Mutating a nanobody against a bacterial AraC family regulator

The target is a bacterial AraC family transcriptional regulator, possibly a single domain of it: MSAELLIAERFALDDLSFVEMVVWQLEAPVAGCEHALKYRLAYVIEGRCVVRYDNEAGKGDHRHIGGREMQYTFRSLDALQIDFWSDVSEREARK

The starting nanobody, numbered sequentially along its chain, is: QVQLVESGGGLVQPGRSLRLSCAASGYGGRIYVMAWYRQAPGKQRELVASITIFGATDYADSVKGRFTISRDNGKNTVYLQMNSLKPEDTAVYYCNVFGSNYWGQGTQVTVSS

In silico complex, binder last:
Amino acid sequence: MSAELLIAERFALDDLSFVEMVVWQLEAPVAGCEHALKYRLAYVIEGRCVVRYDNEAGKGDHRHIGGREMQYTFRSLDALQIDFWSDVSEREARK
Amino acid sequence: QVQLVESGGGLVQPGRSLRLSCAASGYGGRIYVMAWYRQAPGKQRELVASITIFGATDYADSVKGRFTISRDNGKNTVYLQMNSLKPEDTAVYYCNVFGSNYWGQGTQVTVSS
């Protein structure tokens, strides 16, 4: 299955935290999804992943917040980024 | 003290355009997501458009293709270009930083012939 890399970025937010975003466009739907964007967006503080959005495990679109896993309703690549950065923004405000 | 100041509202005829601005001040860190909301009389406040620090945007279906959100990260300012205005766009428009509970006074937009 061929894939096109759309996003591969890593951003340090400070000395102890960073964001990593990887998004691929597939030629067929991602396993467990009705769309063809395979992704992993992660917010990490002191080596711990605090927020993660991914669909790589064949379980469809999922959102992980502080160890809790929940189903995520995918709307678009842009909406995914908004949703992820909104969670990051909320957690950054609590630091 | 965190402040959000909206401006650029007014009374305009249907089909015309307005550009709203919102300046955020007093925020102690980077602002990752900014958004515009609106509230019409007797209705709940609704999300209109949002934008990340890197420029990804999302829009309510009712404004797609007519409204454009943008931001100037150096000024912590968000803009809303509103084209092809309709009477149903009449509302008080507010900006907000996601993850905060701070709201400004808003700016009134009235679309009427």
């Amino acid at each position: 299955m061929s894939a096109e890399l759309l996003i591969a970025e890593r951003f340090a937010l400070d000395d102890l935290s960073f964001v990593e975003m990887v998004v691929w466009q597939l030629e067929a739907p991602v396993a467990g999804c009705e769309h063809a964007l395979k992704y992993r967006l992660a917010y990490v503080i002191e080596g711990r992943c605090v927020v993660r959005y991914d669909n790589e495990a064949g379980k469809g679109d999922h959102r992980h917040i502080g160890g809790r896993e929940m189903q995520y309703t995918f709307r678009s690549l842009d909406a995914l980024q908004i949703d992820f950065w909104s969670d990051v923004s909320e957690r950054e405000a609590r630091k | 003290q965190v402040q959000l100041v909206e401006s650029g509202g007014g009374l305009v005829q249907p089909g015309r355009s307005l550009r709203l601005s919102c300046a955020a001040s007093g925020y102690g860190g980077r602002i990752y997501v900014m958004a515009w909301y609106r509230q019409a009389p007797g209705k709940q406040r609704e999300l209109v458009a949002s934008i990340t620090i890197f420029g990804a945007t999302d829009y309510a279906d009712s404004v797609k293709g007519r409204f454009t959100i943008s931001r100037d990260n150096g000024k912590n300012t968000v803009y809303l270009q509103m084209n092809s205005l309709k009477p149903e766009d009449t509302a008080v428009y507010y900006c907000n930083v996601f993850g905060s509970n701070y709201w400004g006074q808003g700016t009134q937009v009235t679309v009427s012939s």

All structures and binding outcomes described here come from computation, not from measurement.

Q: Round 1 makes the mutation F54R in the nanobody's CDR2. Phe54 rests against the target's Phe11, on a strand, and Trp85, on a helix. How does arginine compare?

A: The variant is predicted to bind far more weakly, and the starting design remains the parent, the design on which the next mutation is made. No reliable pose emerges for Arg54. A likely reason is that the target's aromatic rings suit a nonpolar partner, while a flexible, charged side chain is costly to shield from water.

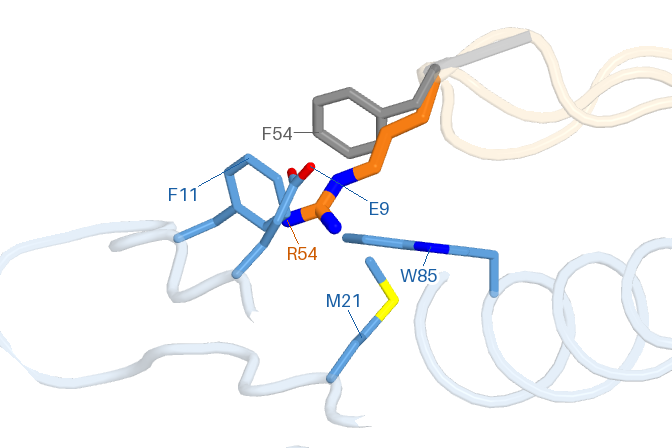
F54R laid onto the parent's pose, with the old side chain in gray, the new one in orange and the target's Glu9, Phe11, Met21 and Trp85 in blue. In every panel, a dashed line is a polar contact in that particular model; the description keeps to bonds found in a majority of the models.

Q: In CDR1, the binder's Tyr32 lies against the target's Leu13, Trp85, Ser89 and Glu92. What does Y32K do in round 2?

A: Lysine is expected to make this a much weaker binder, so the parent stays. The complex cannot be modelled with confidence. Although lysine could in principle pair with Glu92, this position probably needs nonpolar bulk against Trp85 more than it needs a charge.

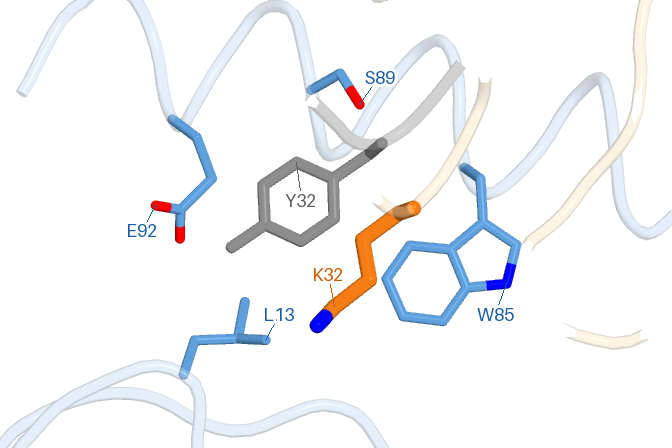
Y32K with the target's Leu13, Trp85, Ser89 and Glu92.

Q: Round 3 turns to CDR3 with F98P. The side chain of Phe98 contacts the target's Ser86, and its backbone hydrogen-bonds to Ser89. What follows from putting proline here?

A: The design is predicted to bind more tightly, and F98P is carried forward. Pro98 keeps the backbone hydrogen bond to Ser89 but gives up Ser86, and the binder's Tyr32 loses touch with Glu92. These contacts do not explain the gain. One possibility is that proline, which restricts backbone rotation, holds the loop in a shape suited to the target helix.

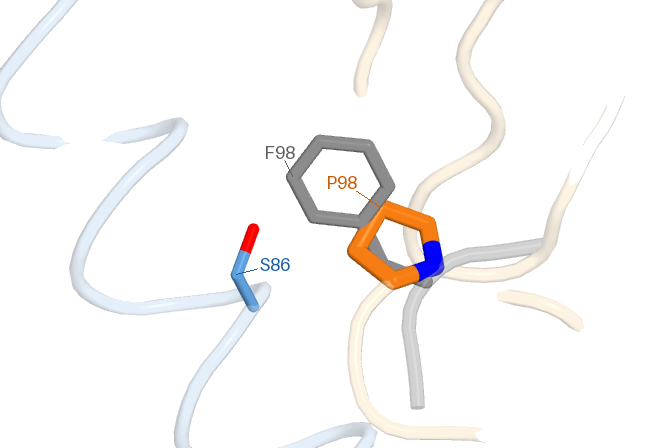
F98P beside the target's Ser86.

Q: The binder's Ala56, in CDR2, sits against Asp78 and Gln81 on the target helix. How does A56H fare in round 4?

A: It is expected to be a far weaker binder and is dropped. His56 both touches Gln81 and hydrogen-bonds to it, but the Asp78 contact goes, as does the distant bond between the binder's Pro98 and Ser89. The ring may be too large for this spot, shifting the whole nanobody. A new hydrogen bond need not pay for what it displaces.

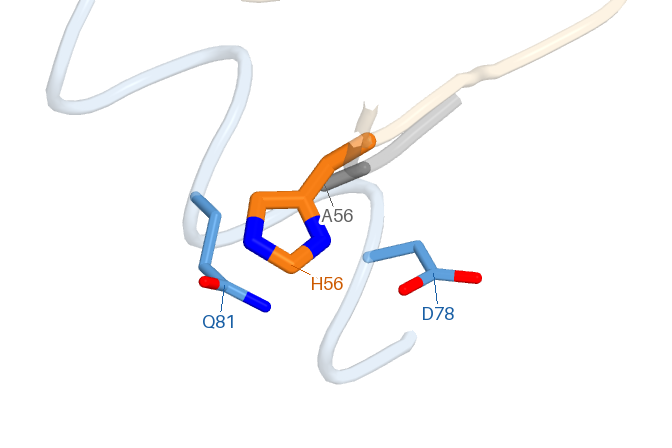
A56H with the target's Asp78 and Gln81.

Q: Round 5 tries Y32L. In the present parent, Tyr32 contacts the target's Leu13 and Trp85. What is the effect of trading the ring for leucine?

A: Predicted binding is about the same, and the parent keeps its tyrosine. Leu32 leaves Leu13 and settles against Trp85, Val88 and Ser89. Set beside the lysine result, this suggests that a well-fitting nonpolar side chain can do the job without being aromatic.

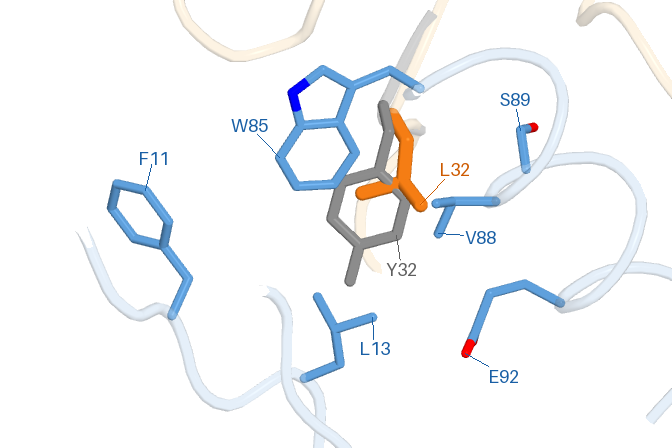
Y32L among the target's Phe11, Leu13, Trp85, Val88, Ser89 and Glu92.

Q: Thr57 of CDR2 only grazes the target's Asp78. What happens with T57I in round 6?

A: The variant is predicted to bind about as tightly as the parent and is not kept. Ile57 brushes Asp78 and Ile82 without settling on either. The position seems too peripheral for extra nonpolar surface to help, and isoleucine branches near the backbone much as threonine does.

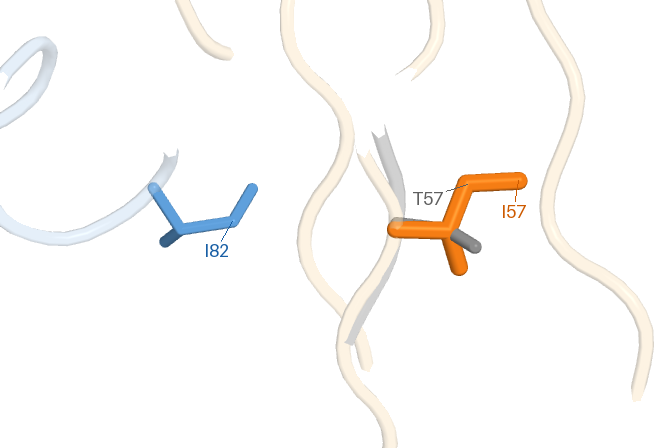
T57I near the target's Ile82.

Q: Round 7 makes R30A in CDR1. Arg30 lies on the target's Phe11 and hydrogen-bonds to the backbone of Ala12 and Leu13. How does alanine compare?

A: Expected binding hardly changes, and the parent stands. Ala30 makes no lasting contact with the target, so the arginine's interactions appear dispensable. Hydrogen bonds at an exposed edge often add little, since water can satisfy the same groups.

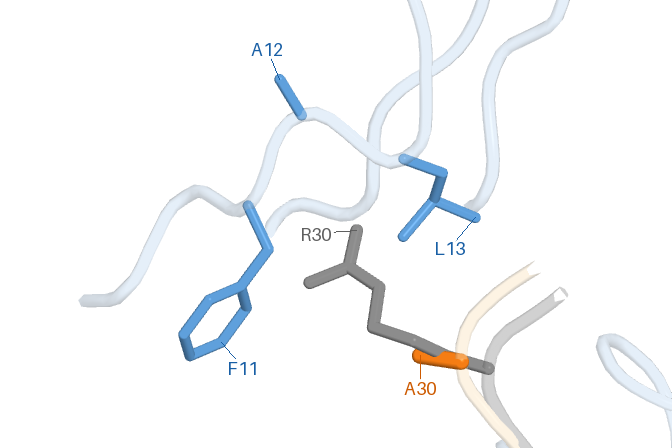
R30A with the target's Phe11, Ala12 and Leu13.

Q: Round 8 applies F54R to the parent that now carries Pro98. Phe54 still lies against the target's Phe11 and Trp85. What is the result in this background?

A: Once again the variant is predicted to bind far more weakly, and it is discarded. As before, it has no dependable pose. The same result in both backgrounds supports the inference that this aromatic patch needs a nonpolar partner.

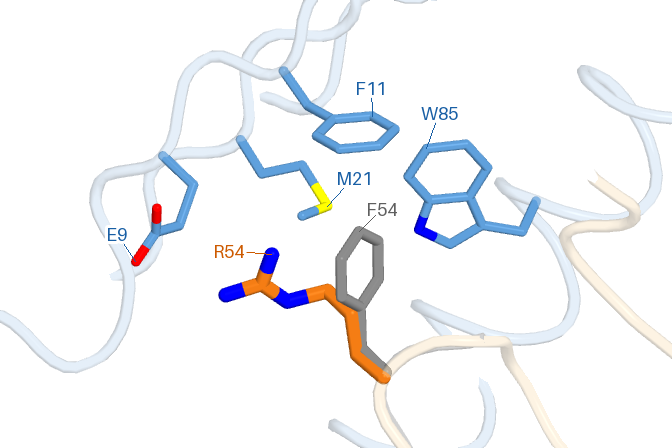
F54R laid onto the parent's pose, with the target's Glu9, Phe11, Met21 and Trp85.

Q: The binder's Val33, in CDR1, presses on the target's Trp85. What does V33A bring in round 9?

A: A much weaker binder is expected, so valine stays. The modelling finds no convincing placement for the variant. Removing valine's methyl groups probably leaves a gap beside the tryptophan, and it may also take support from neighboring binder residues. Unlike position 30, this site seems to depend on its side chain.

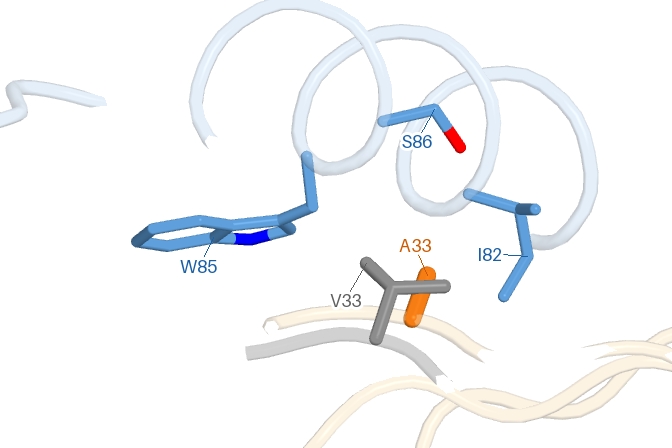
V33A with the target's Ile82, Trp85 and Ser86.

Q: Round 10 returns to the binder's Thr57, with its glancing contact to the target's Asp78. How does T57F perform?

A: This variant is predicted to bind more weakly and is set aside. Phe57 only skims Asp78 and Ile82, as isoleucine did, but this time the binder's Pro98 loses its backbone hydrogen bond to Ser89. The larger ring may nudge the nanobody out of position while gaining no useful packing.

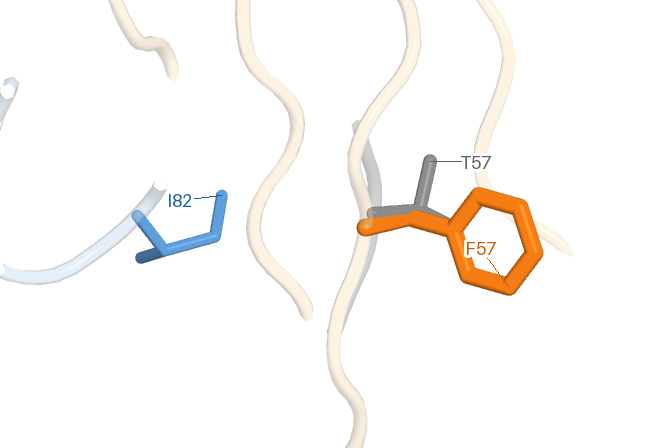
T57F near the target's Ile82.

Q: In round 11 the mutation is A56V. The binder's Ala56 contacts the target's Asp78 and Gln81. What does valine do there?

A: The result is expected to be a stronger binder, and A56V joins F98P in the parent. Val56 touches the same residues as alanine. It likely fills the space against the nonpolar portions of their side chains more completely, while staying compact enough to avoid the disruption seen with histidine.

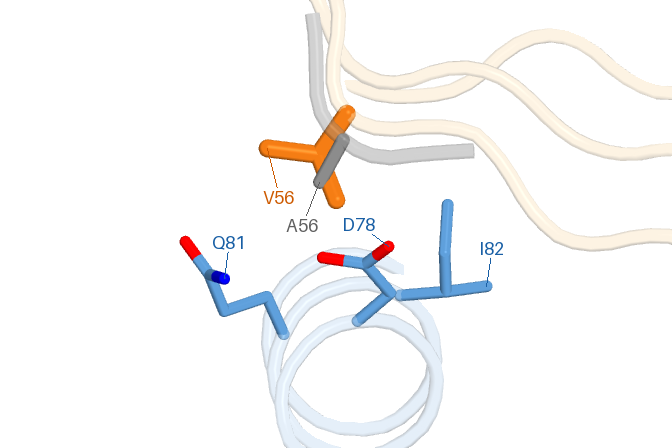
A56V with the target's Asp78, Gln81 and Ile82.

Q: Ser50 of CDR2 sits against the target's Ile82. What comes of S50N in round 12?

A: With asparagine the nanobody is predicted to bind more weakly, and the mutation is not kept. Asn50 still touches Ile82, so the contacts alone do not account for the loss. Perhaps its short side chain holds a polar amide against the isoleucine with no hydrogen-bond partner in reach.

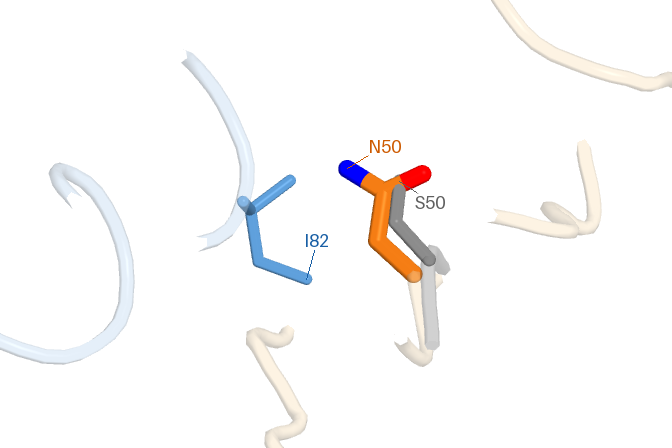
S50N beside the target's Ile82.

Q: Round 13 tests T52H, also in CDR2. Thr52 nestles against the target's Ile82 and Trp85. How does histidine compare?

A: It is expected to be a far weaker binder, leaving the parent unchanged. No trustworthy pose is found. Threonine lies against neighboring turns of the helix, where there is probably too little room for a rigid, polar ring.

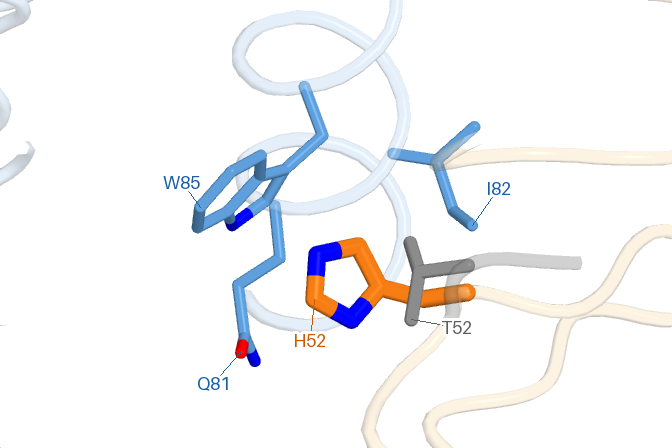
T52H with the target's Gln81, Ile82 and Trp85.

Q: In the current parent, the binder's Arg30 hydrogen-bonds to the backbone of the target's Leu13. What does R30Y do in round 14?

A: Predicted binding is essentially unchanged, and arginine is retained. Tyr30 finds no stable contact with the target. Since a tiny side chain and a large aromatic one both shed the arginine's contacts without penalty, the position seems to contribute little.

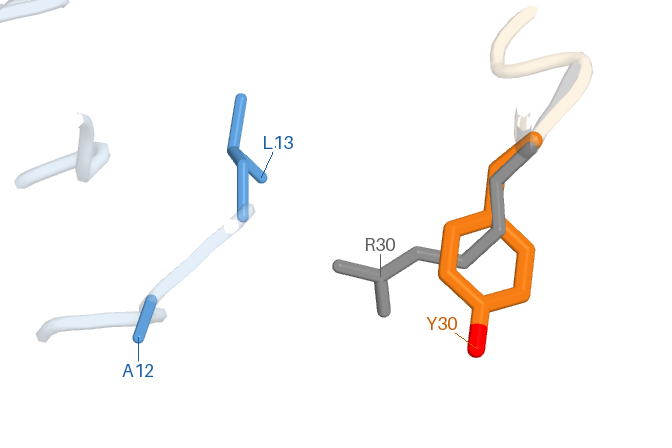
R30Y with the target's Ala12 and Leu13.

Q: Round 15 makes V97G in CDR3, next to Pro98. Val97 has only a faint contact with the target's Ser89. What follows from removing its side chain?

A: The variant is predicted to bind more tightly and becomes the parent, carrying F98P, A56V and V97G. Gly97 has no persistent target contact of its own, but its neighbors gain some. The binder's Pro98 now rests on Ala93, and its Ser100 hydrogen-bonds to Glu90 through both backbone and side chain. Glycine allows backbone angles that valine disfavors, which probably lets CDR3 settle along the helix.

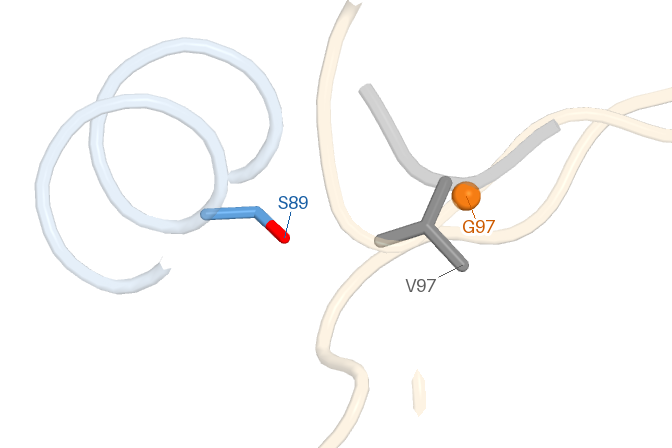
V97G near the target's Ser89.

Q: The binder's Ser50 still lies against the target's Ile82. How does S50K fare in round 16?

A: It is expected to be neither a stronger nor a weaker binder, so serine stays. Lys50 touches Ile82 and hydrogen-bonds to Ser86, while the binder's Val33 gains contact with Ser89 and its Asp58 with Ile82. Unlike asparagine, lysine may be long enough to lay carbon atoms on the isoleucine and carry its polar tip to a partner. The cost of confining a flexible, charged chain could cancel those gains.

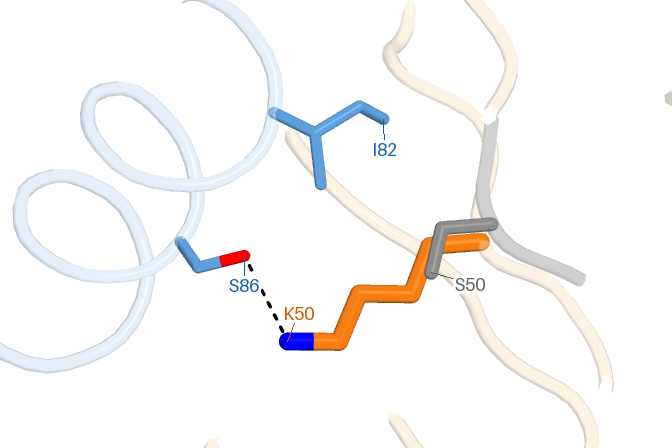
S50K with the target's Ile82 and Ser86.

Q: Round 17 tries Y32I. In this parent, Tyr32 contacts the target's Leu13, Trp85, Ser89 and Glu92. What does isoleucine do?

A: The design is predicted to bind more weakly, and the mutation is dropped. Ile32 keeps Trp85, Ser89 and Glu92 but loses Leu13. That loss is an incomplete explanation, because leucine also gave up Leu13 and was tolerated, albeit in an earlier parent. Isoleucine branches closer to the backbone and may fit less well against the tryptophan.

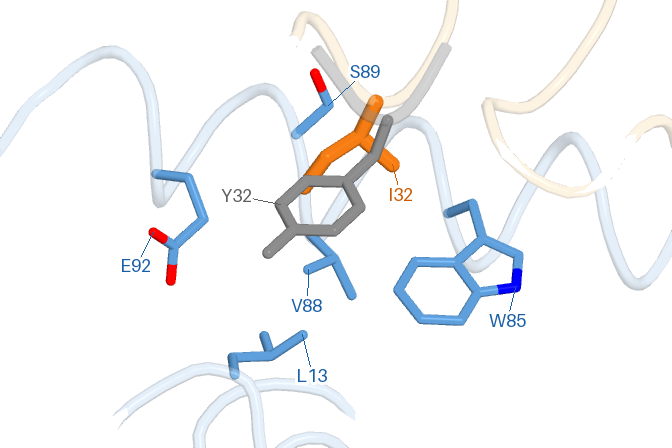
Y32I among the target's Leu13, Trp85, Val88, Ser89 and Glu92.

Q: Asn101 of CDR3 just brushes the target's Arg94. What is the effect of N101D in round 18?

A: The variant is expected to bind about as well as the parent and is not adopted. Asp101 makes no sustained contact with the target, and no salt bridge to Arg94 appears. The opposite charges are probably too exposed or too poorly aligned to pair.

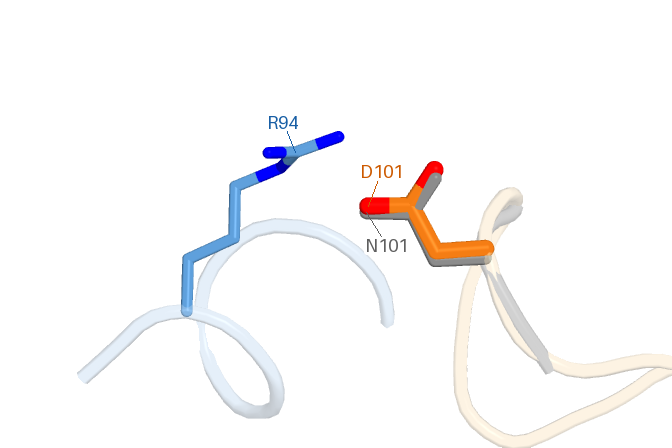
N101D near the target's Arg94.

The best design overall is the one from round 15, with A56V, V97G and F98P. Its interface is modelled with confidence, and it is predicted to bind far more tightly than the starting nanobody.

Its sequence is: QVQLVESGGGLVQPGRSLRLSCAASGYGGRIYVMAWYRQAPGKQRELVASITIFGVTDYADSVKGRFTISRDNGKNTVYLQMNSLKPEDTAVYYCNGPGSNYWGQGTQVTVSS

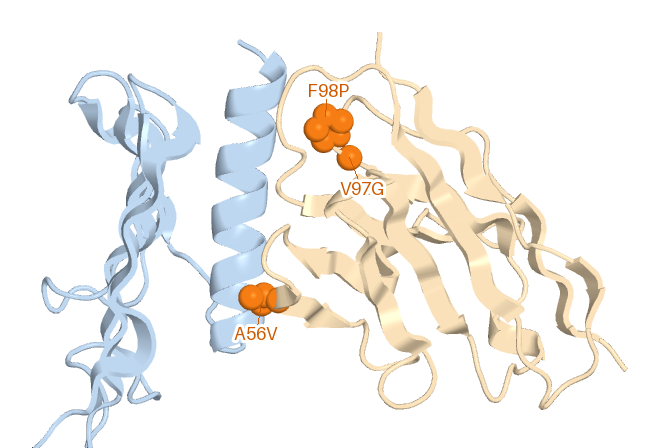
The final complex, with the target in pale blue, the binder in pale orange and the side chains that differ from the start as orange spheres.

For this target, the predictions favor a binder that lies along the helix from Asp78 to Ala93 and surrounds Trp85 with close-fitting, uncharged side chains. On the binder, that means phenylalanine at 54 to cover Trp85 and Phe11, tyrosine or leucine at 32, valine at 33 and a compact threonine at 52. Valine at 56 suits the target's Asp78 and Gln81, and serine or lysine at 50 suits Ile82. In CDR3, glycine at 97 and proline at 98 are favored, apparently for a loop shape that reaches Ser89, Glu90 and Ala93. The binder's Asp58 forms a salt bridge with the target's Arg75 in both the starting and final models, though no round tests its worth.

The predictions disfavor a positive charge at binder positions 32 and 54, histidine at 52 and 56, alanine at 33, isoleucine at 32, asparagine at 50 and phenylalanine at 57. Positions 30 and 101 tolerate the changes tried but gain nothing from them. Throughout, predicted binding seems to depend more on a snug fit around the helix than on added polar contacts.